# Edits to a minibinder against a Geothrix MarR family regulator

The target is a MarR family winged helix-turn-helix transcriptional regulator from Geothrix, possibly a single domain of the protein.

Target sequence: MSLDLILQLHRATHRVGLFLAAWEPPLGVNQAEAHILAFLAQAGPSPIGAVHRAFAHKRSTLTGVLDRLEAKGWLAREAHPEDRRSTMLRLTPKGVKQATRVKEALAALGQALAEELSPHALAATSRCLEALEHAAERAGGGD

Starting binder sequence: MTAEEIVEEQKKLKKEFRKRFEADDLSEDEINSYQKKQAKLFLELADKAEESGDEDTLKKALRVFQQFMVYFGGNNPAGAEVEATYERVLR

This is the structural model for those sequences.
Amino acid sequence: MSLDLILQLHRATHRVGLFLAAWEPPLGVNQAEAHILAFLAQAGPSPIGAVHRAFAHKRSTLTGVLDRLEAKGWLAREAHPEDRRSTMLRLTPKGVKQATRVKEALAALGQALAEELSPHALAATSRCLEALEHAAERAGGGD
Amino acid sequence: MTAEEIVEEQKKLKKEFRKRFEADDLSEDEINSYQKKQAKLFLELADKAEESGDEDTLKKALRVFQQFMVYFGGNNPAGAEVEATYERVLR
């Protein structure tokens, strides 16, 4: 019942990863890199703390992803204009183009899903995913 | 415009924009102009979907919204209005 749903979600996430890996021309990113690029393209320059909160990655995992994106020339780290103790993350011009390619791939998958589901079913799916996130936080955080 | 005409106009604008975006052939003002035009098309389509309740029109609005978000969004009045309308009509 609910265990089957959790296992199904894991398989669906893996299938999304395979879809991105098969995209032509190749995106050259793993799923975590793709999501961070798409986030920054949408949100604009963001404090590193905001990115950490948005993706719930372990701090070491996030640092590794950001280092790889910076090494590829897609991301730059800068001092926060209002808080010198904080780091701002920004896409470079090459990073913006790469993030656009990632967003086009994700949009193609979203269009394919919308052919199978009504807008109301898509909204219900979104609510289910929100409920799962909340349930995971509650179950992991007891009194 | 009809819902079908709106979709065809959006496809035309997206095709023009994408070609120029890949060629680095757009000024900031030109990008903003494309964003405003595509936002207007989405808003008109969302209004039609709300008025009719028609599922095909809702699907068209969702498609146009998703395409808008590939290139635009975020921290400007046109993008903010698109996102708010999406939340009200399609969520």
């Amino acid at each position: 019942m609910s265990l089957d749903l959790i296992l199904q979600l894991h398989r669906a996430t893996h299938r999304v990863g395979l879809f991105l890996a098969a995209w032509e021309p190749p995106l050259g990113v793993n799923q975590a890199e793709a999501h961070i690029l798409a986030f920054l393209a949408q949100a604009g320059p963001s404090p590193i703390g905001a990115v950490h909160r948005a993706f719930a990655h372990k701090r070491s995992t996030l640092t590794g992803v950001l280092d790889r994106l910076e090494a590829k020339g897609w991301l730059a780290r800068e001092a926060h204009p209002e808080d010198r103790r904080s780091t701002m993350l920004r896409l470079t011009p090459k990073g913006v183009k790469q993030a656009t390619r990632v967003k086009e791939a994700l949009a193609a998958l979203g269009q394919a899903l919308a052919e199978e589901l009504s807008p109301h079913a898509l909204a219900a799916t979104s609510r289910c995913l929100e409920a799962l996130e909340h349930a995971a936080e509650r179950a992991g955080g007891g009194d | 415009m009809t819902a079908e005409e709106i979709v065809e106009e959006q496809k035309k604008l997206k095709k023009e924009f994408r070609k120029r975006f890949e060629a680095d052939d757009l000024s900031e003002d030109e990008i903003n102009s494309y964003q405003k035009k595509q936002a207007k098309l989405f808003l008109e389509l969302a209004d039609k979907a709300e008025e009719s309740g028609d599922e095909d029109t809702l699907k068209k609005a969702l498609r146009v919204f998703q395409q808008f978000m590939v290139y635009f969004g975020g921290n400007n009045p046109a993008g903010a209005e698109v996102e708010a309308t999406y939340e009200r009509v399609l969520r």

All structures and binding effects described here are predicted by computation rather than measured in a laboratory.

## Y to F at position 71 and G to K at position 73

This candidate changes Y to F at position 71 and G to K at position 73, and is predicted to destabilize the complex. In binder helix 3, F71 keeps the tyrosine's contact with target T100 but lacks the hydroxyl that hydrogen-bonds to target E104. Loop residue 73 goes from grazing target Q42 to grazing A41. Binder F72 gains a backbone hydrogen bond to target K103. This comparison cannot separate the edits, and the starting design remains the running best.

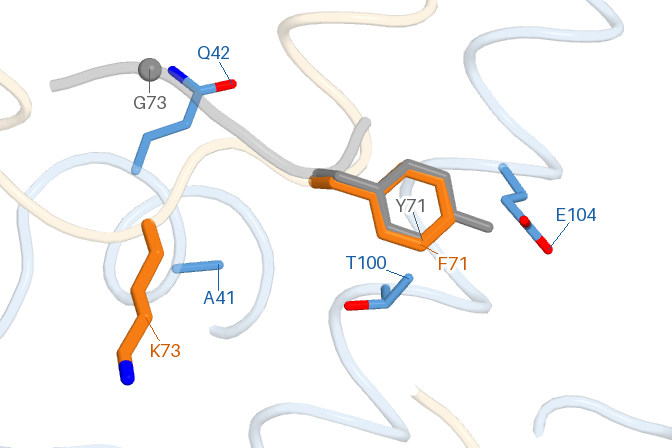
Y to F at position 71 and G to K at position 73 near target A41, Q42, T100 and E104, with old side chains gray, new ones orange and target residues blue. Each close-up shows one of several predicted models, with close polar atoms joined by dashes; some don't hold up in repeat predictions, and the text doesn't count them.

## E to D at position 22 and R to Y at position 63

With E to D at position 22 and R to Y at position 63, computed binding goes up. Residue 22, in helix 1, hydrogen-bonds to target K97 through its backbone, so the shorter acid keeps that bond. Residue 63, in helix 3, only brushes target Q111 before and after. Binder Y71 now also rests against target E104, while binder R91 loses its hydrogen bond to target S126. These shifts do not clearly explain the gain. Both edits enter the running best.

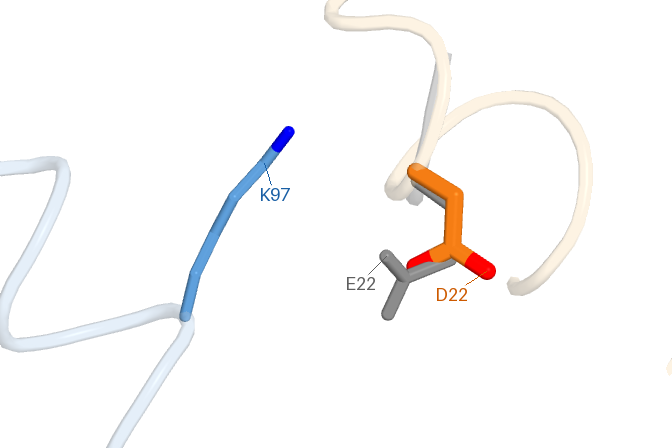
E to D at position 22, with target K97.

## D to Q at position 24

Changing D to Q at position 24 is predicted to be very harmful. From a binder loop, D24 forms a salt bridge with target K97, whereas neutral Q24 makes no lasting contact with the target. Binder F21 also loses touch with K97, which suggests that the charge pair holds the lysine where the ring can lie against it. The running best keeps D24.

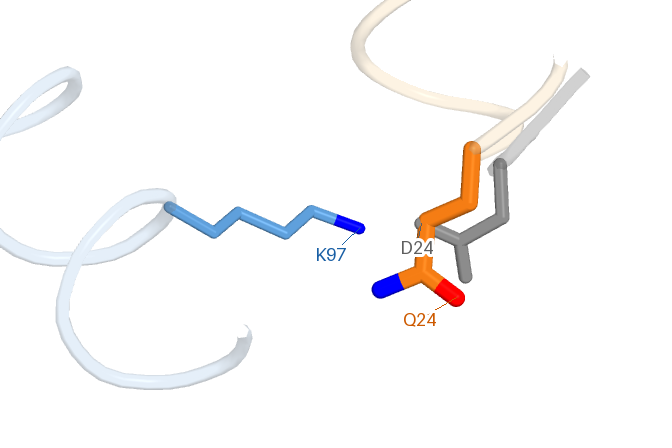
D to Q at position 24, with target K97.

## F to V at position 21

Computed binding falls sharply with F to V at position 21. The ring of F21, in helix 1, lies against target K97 and T100, both of which offer nonpolar carbon despite their polar groups. Valine probably cannot reach across this patch, although the candidate yields no reliable binding arrangement in which to check. F21 stays.

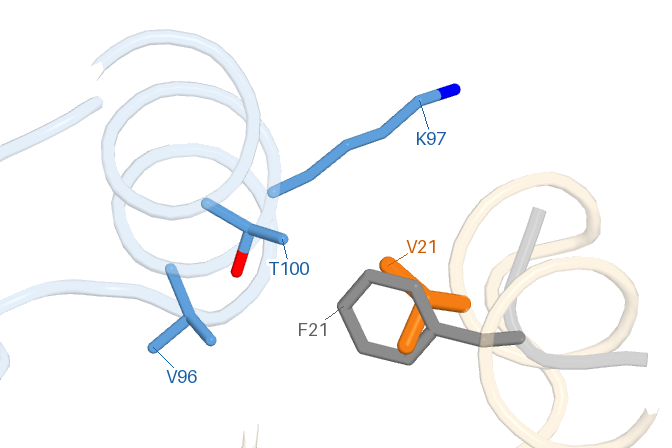
F to V at position 21, with target V96, K97 and T100.

## V to N at position 70

V to N at position 70 is predicted to destabilize the complex severely. V70, in helix 3, sits against target K103 and E104 and hydrogen-bonds to K103 through its backbone. The asparagine candidate cannot be placed on the target with confidence. A polar amide plausibly suits the carbon stems of these target residues less well than a compact hydrophobic group does. The edit is dropped.

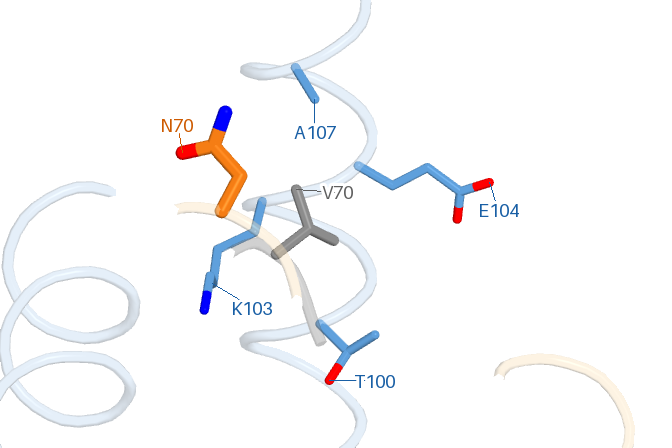
V to N at position 70, with target T100, K103, E104 and A107.

## F to A at position 21

With F to A at position 21, computed binding goes down steeply. The ring that covers target K97 and T100 shrinks to a methyl group, and the binder's placement becomes uncertain. Together with the valine result, this suggests that the site needs a large surface as well as nonpolar character. The running best is unchanged.

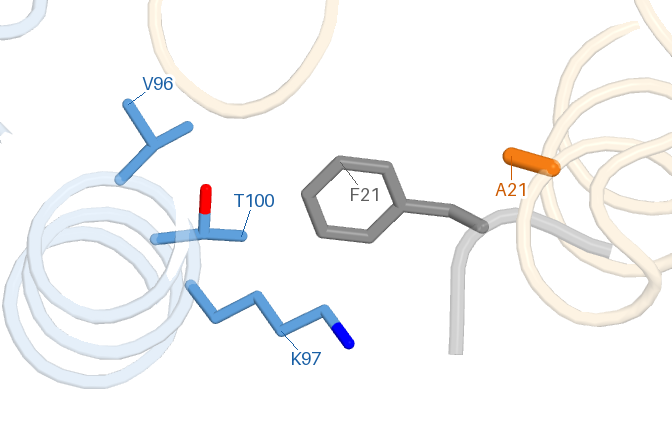
F to A at position 21, with target V96, K97 and T100.

## Y to F at position 71

On its own, Y to F at position 71 is predicted to be harmless, with no clear benefit. F71 retains the contact with target T100 but neither touches nor hydrogen-bonds to target E104, and binder V70 no longer leans on target K103. The hydroxyl thus appears dispensable. This points toward K73 as the problem in the first candidate, though the backgrounds differ at positions 22 and 63. Y71 is retained.

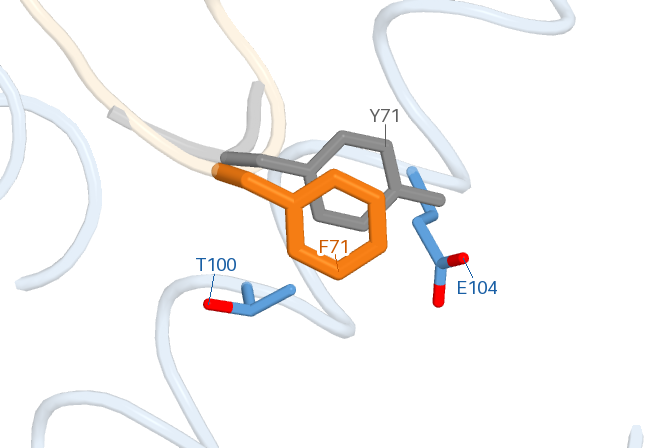
Y to F at position 71, with target T100 and E104.

## R to W at position 18 and L to Q at position 58

Combining R to W at position 18 with L to Q at position 58 is predicted to be very harmful. In the running best, R18 in helix 1 forms a salt bridge with target E104, and L58 in helix 3 rests on target P119. The candidate has no dependable modelled position. Losing the charge or setting a polar amide beside the proline ring could each be responsible. Neither edit is kept.

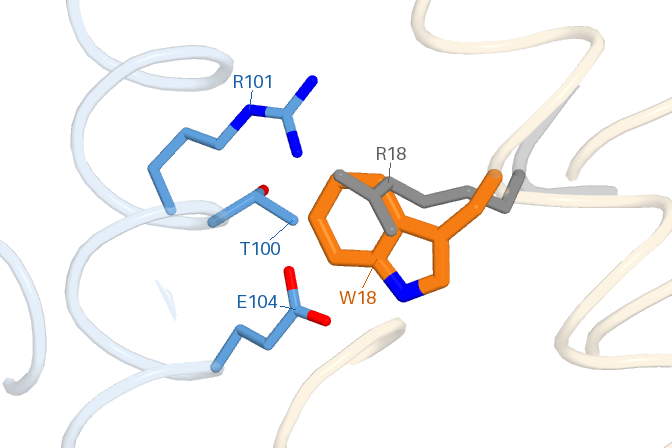
R to W at position 18, with target T100, R101 and E104.

## R to I at position 18 and N to M at position 75

Computed binding drops far below the running best with R to I at position 18 and N to M at position 75. Uncharged I18 merely skims target E104, without a salt bridge. Loop residue N75 lies against target A43 and G44, whereas M75 finds no persistent partner. Binder F21 also slips off target T100. Either substitution could account for the decline, and both are discarded.

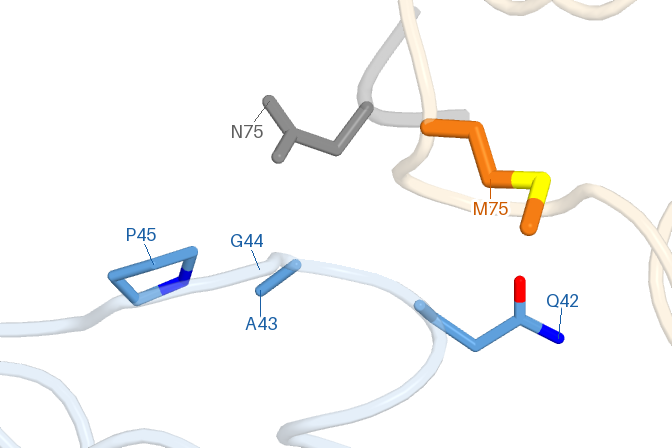
N to M at position 75, with target Q42, A43, G44 and P45.

## R to K at position 18 and A to K at position 39

R to K at position 18, together with A to K at position 39, is predicted to stabilize the complex. K18 preserves the positive charge and the salt bridge to target E104, and also lies against that residue. Position 39, in helix 2, makes no regular target contact in either form.

Elsewhere, binder L62 and L90 meet target P119, and binder N75 forms a backbone-to-backbone hydrogen bond with target Q42. Binder E55 leaves P119, and binder R91 loses its salt bridge to target E130. The binder may be seated slightly differently, but neither edit can be credited alone. This candidate becomes the running best.

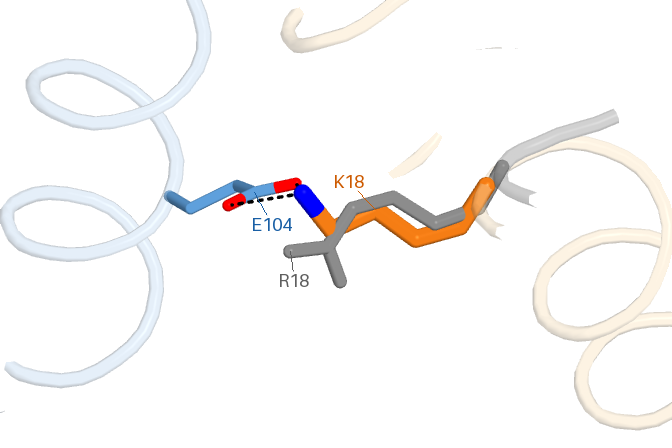
R to K at position 18, with target E104.

## D to H at position 24 and G to L at position 74

The candidate with D to H at position 24 and G to L at position 74 is predicted to destabilize the complex strongly. H24 trades the salt bridge with target K97 for a glancing contact, while loop residue 74 stays at the fringe of target Q42. Backbone hydrogen bonds vanish from binder D22 to K97 and from binder L90 to target H120, and L90 leaves target P119. Binder E55 and M69 gain contacts with P119 and Q42, respectively.

The lost negative charge is a likely cause, as with Q24, although replacing a flexible glycine may contribute. Neither edit is carried forward.

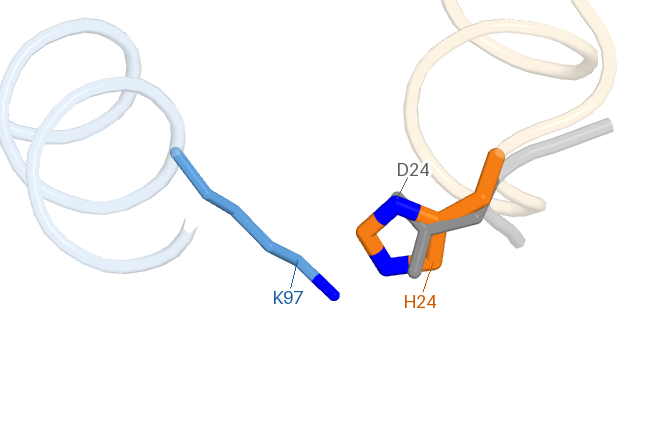
D to H at position 24, with target K97.

## L to F at position 62

Computed binding goes up with L to F at position 62. In helix 3, L62 touches target P119, whereas F62 settles against target A114 and L122. Binder Q66 also gains a contact with target A107. The larger, flat ring probably fills the hydrophobic space between the target helices more fully. F62 joins the running best.

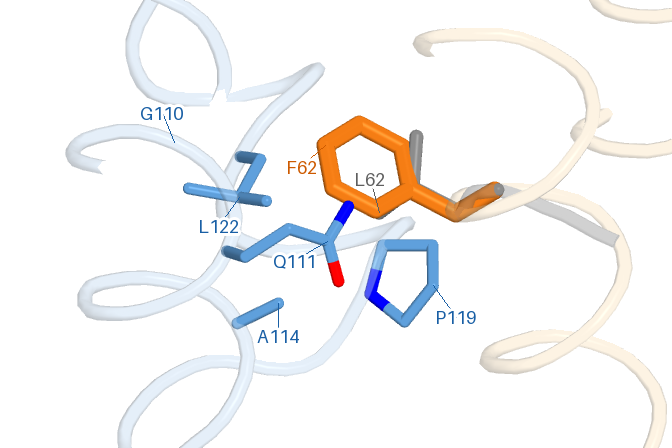
L to F at position 62, with target G110, Q111, A114, P119 and L122.

## F to M at position 62 and V to I at position 70

F to M at position 62 with V to I at position 70 is predicted to be very harmful. M62 gives up target A114 and L122 for P119, as leucine had it. I70 keeps the valine's contacts and adds target A107. Binder E55 regains P119 and binder M69 makes a backbone hydrogen bond to target K103, but binder L90 loses its hold on target P119 and H120.

Removing the ring plausibly explains part of the decline, though the larger isoleucine could also displace the helix. The running best keeps F62 and V70.

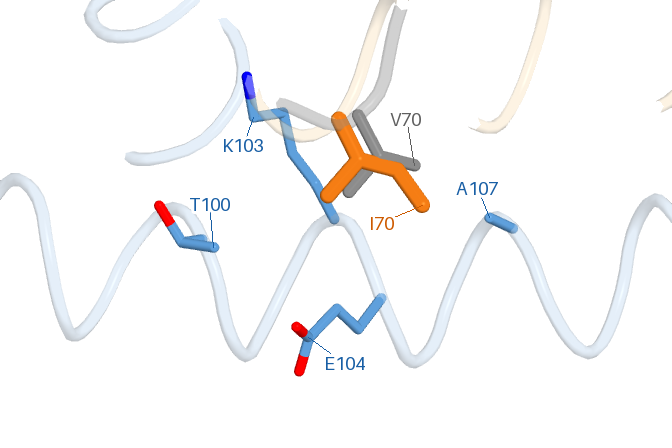
V to I at position 70, with target T100, K103, E104 and A107.

## E to Q at position 28 and A to E at position 80

With E to Q at position 28 and A to E at position 80, computed binding is essentially unchanged. These positions, in helices 2 and 4, have no sustained target contact before or after, which probably explains the tolerance. The edits are not adopted.

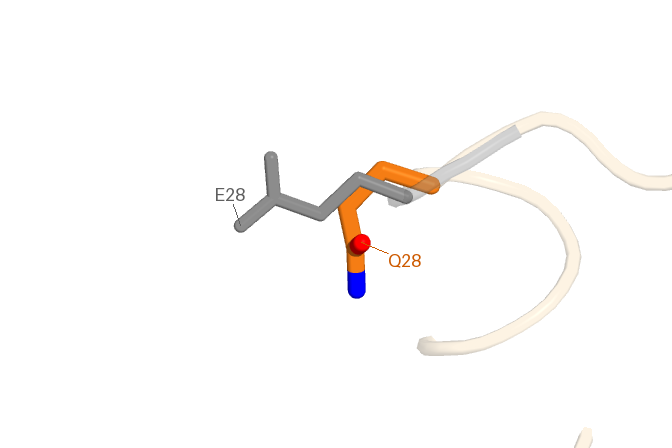
E to Q at position 28, with no target residue near enough to draw.

## K to A at position 15 and E to Q at position 83

K to A at position 15 and E to Q at position 83 are together predicted to be harmless. Neither position, in helices 1 and 4, consistently engages the target in either form. E83 hydrogen-bonds to target Q42 in the starting design, but that bond is already absent from the running best, which stays as it is.

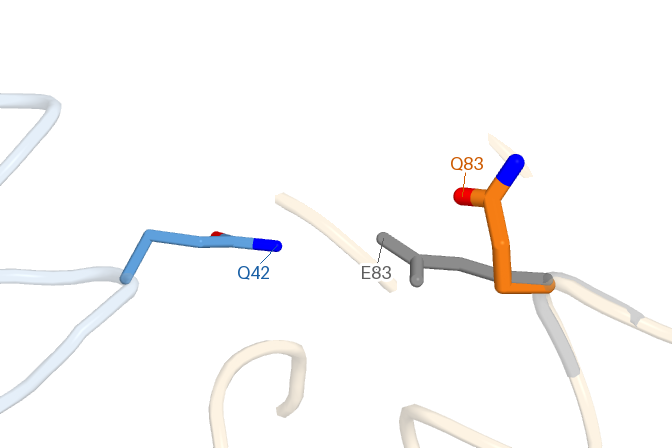
E to Q at position 83, with target Q42.

## Y to L at position 71 and Y to F at position 86

Computed binding goes down markedly with Y to L at position 71 and Y to F at position 86. L71 loses the tyrosine's contacts with target T100 and E104, and binder F21 also parts from T100. Residue 86, in helix 4, remains marginally in touch with target P119. Since F71 is tolerated, the missing ring is the likelier cause, although it is not tested alone. Both tyrosines stay.

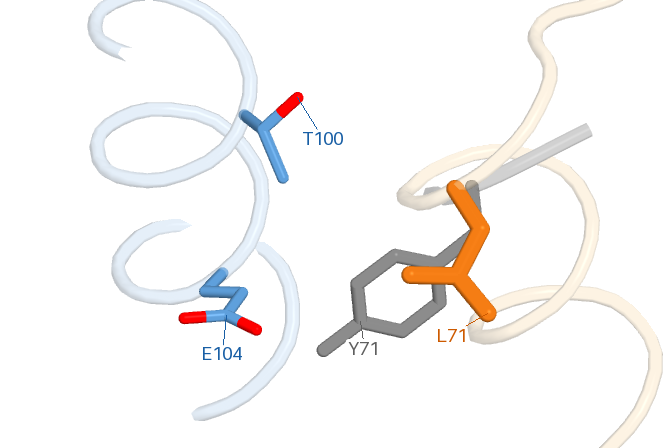
Y to L at position 71, with target T100 and E104.

## V to Y at position 70 and L to Y at position 90

Pairing V to Y at position 70 with L to Y at position 90 is predicted to destabilize the complex greatly. In the running best, V70 fits against target K103 and E104, while L90 in helix 4 lies on target P119 and H120 and hydrogen-bonds to H120 through its backbone. No trustworthy arrangement emerges for the candidate, so crowding by either tyrosine is only an inference. The edits are set aside.

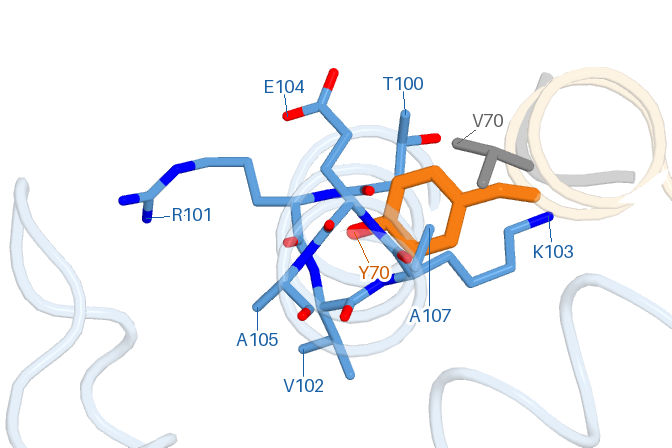
V to Y at position 70, laid onto the earlier design's pose, with target T100, R101, V102, K103, E104, A105 and A107.

## The final design and what the target favors

The best design overall carries R to K at position 18, E to D at position 22, A to K at position 39, L to F at position 62 and R to Y at position 63. Its computed binding is far above that of the starting design, and its interface is predicted with confidence.

Final binder sequence: MTAEEIVEEQKKLKKEFKKRFDADDLSEDEINSYQKKQKKLFLELADKAEESGDEDTLKKAFYVFQQFMVYFGGNNPAGAEVEATYERVLR

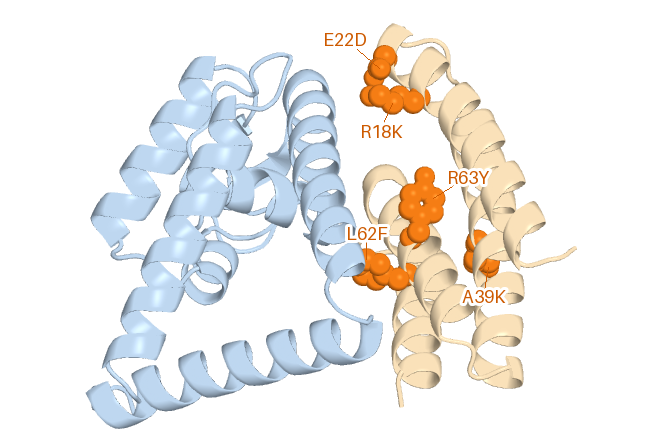
The whole final complex, with the target pale blue, the binder pale orange and the side chains that differ from the start as orange spheres.

Along the target helix bearing K97, T100, K103 and E104, the predictions favor complementary charges around a nonpolar center. The binder needs an acid at 24 for target K97 and a positive residue at 18 for target E104. Between them, it is best served by aromatic rings at 21 and 71, with the hydroxyl at 71 optional, and by compact valine at 70.

Farther along, the predictions favor phenylalanine at 62 against target A114 and L122, and keeping the leucines at 58 and 90 against target P119, although those leucines are only changed in paired edits. Binder Y63 and Q66 cover target Q111 and A107, and binder K59 touches P119 and hydrogen-bonds to the A114 backbone. The backbones of binder D22, V70, N75 and L90 bond to target K97, K103, Q42 and H120, respectively.

The predictions argue against neutralizing position 24, shrinking 21 or putting a polar amide at 70. Paired edits also suggest avoiding an uncharged residue at 18, loss of the ring at 62 or 71, larger side chains at 70, and replacement of the loop glycines at 73 and 74. Positions 15, 28, 80 and 83 tolerate the substitutions tried, with no predicted gain.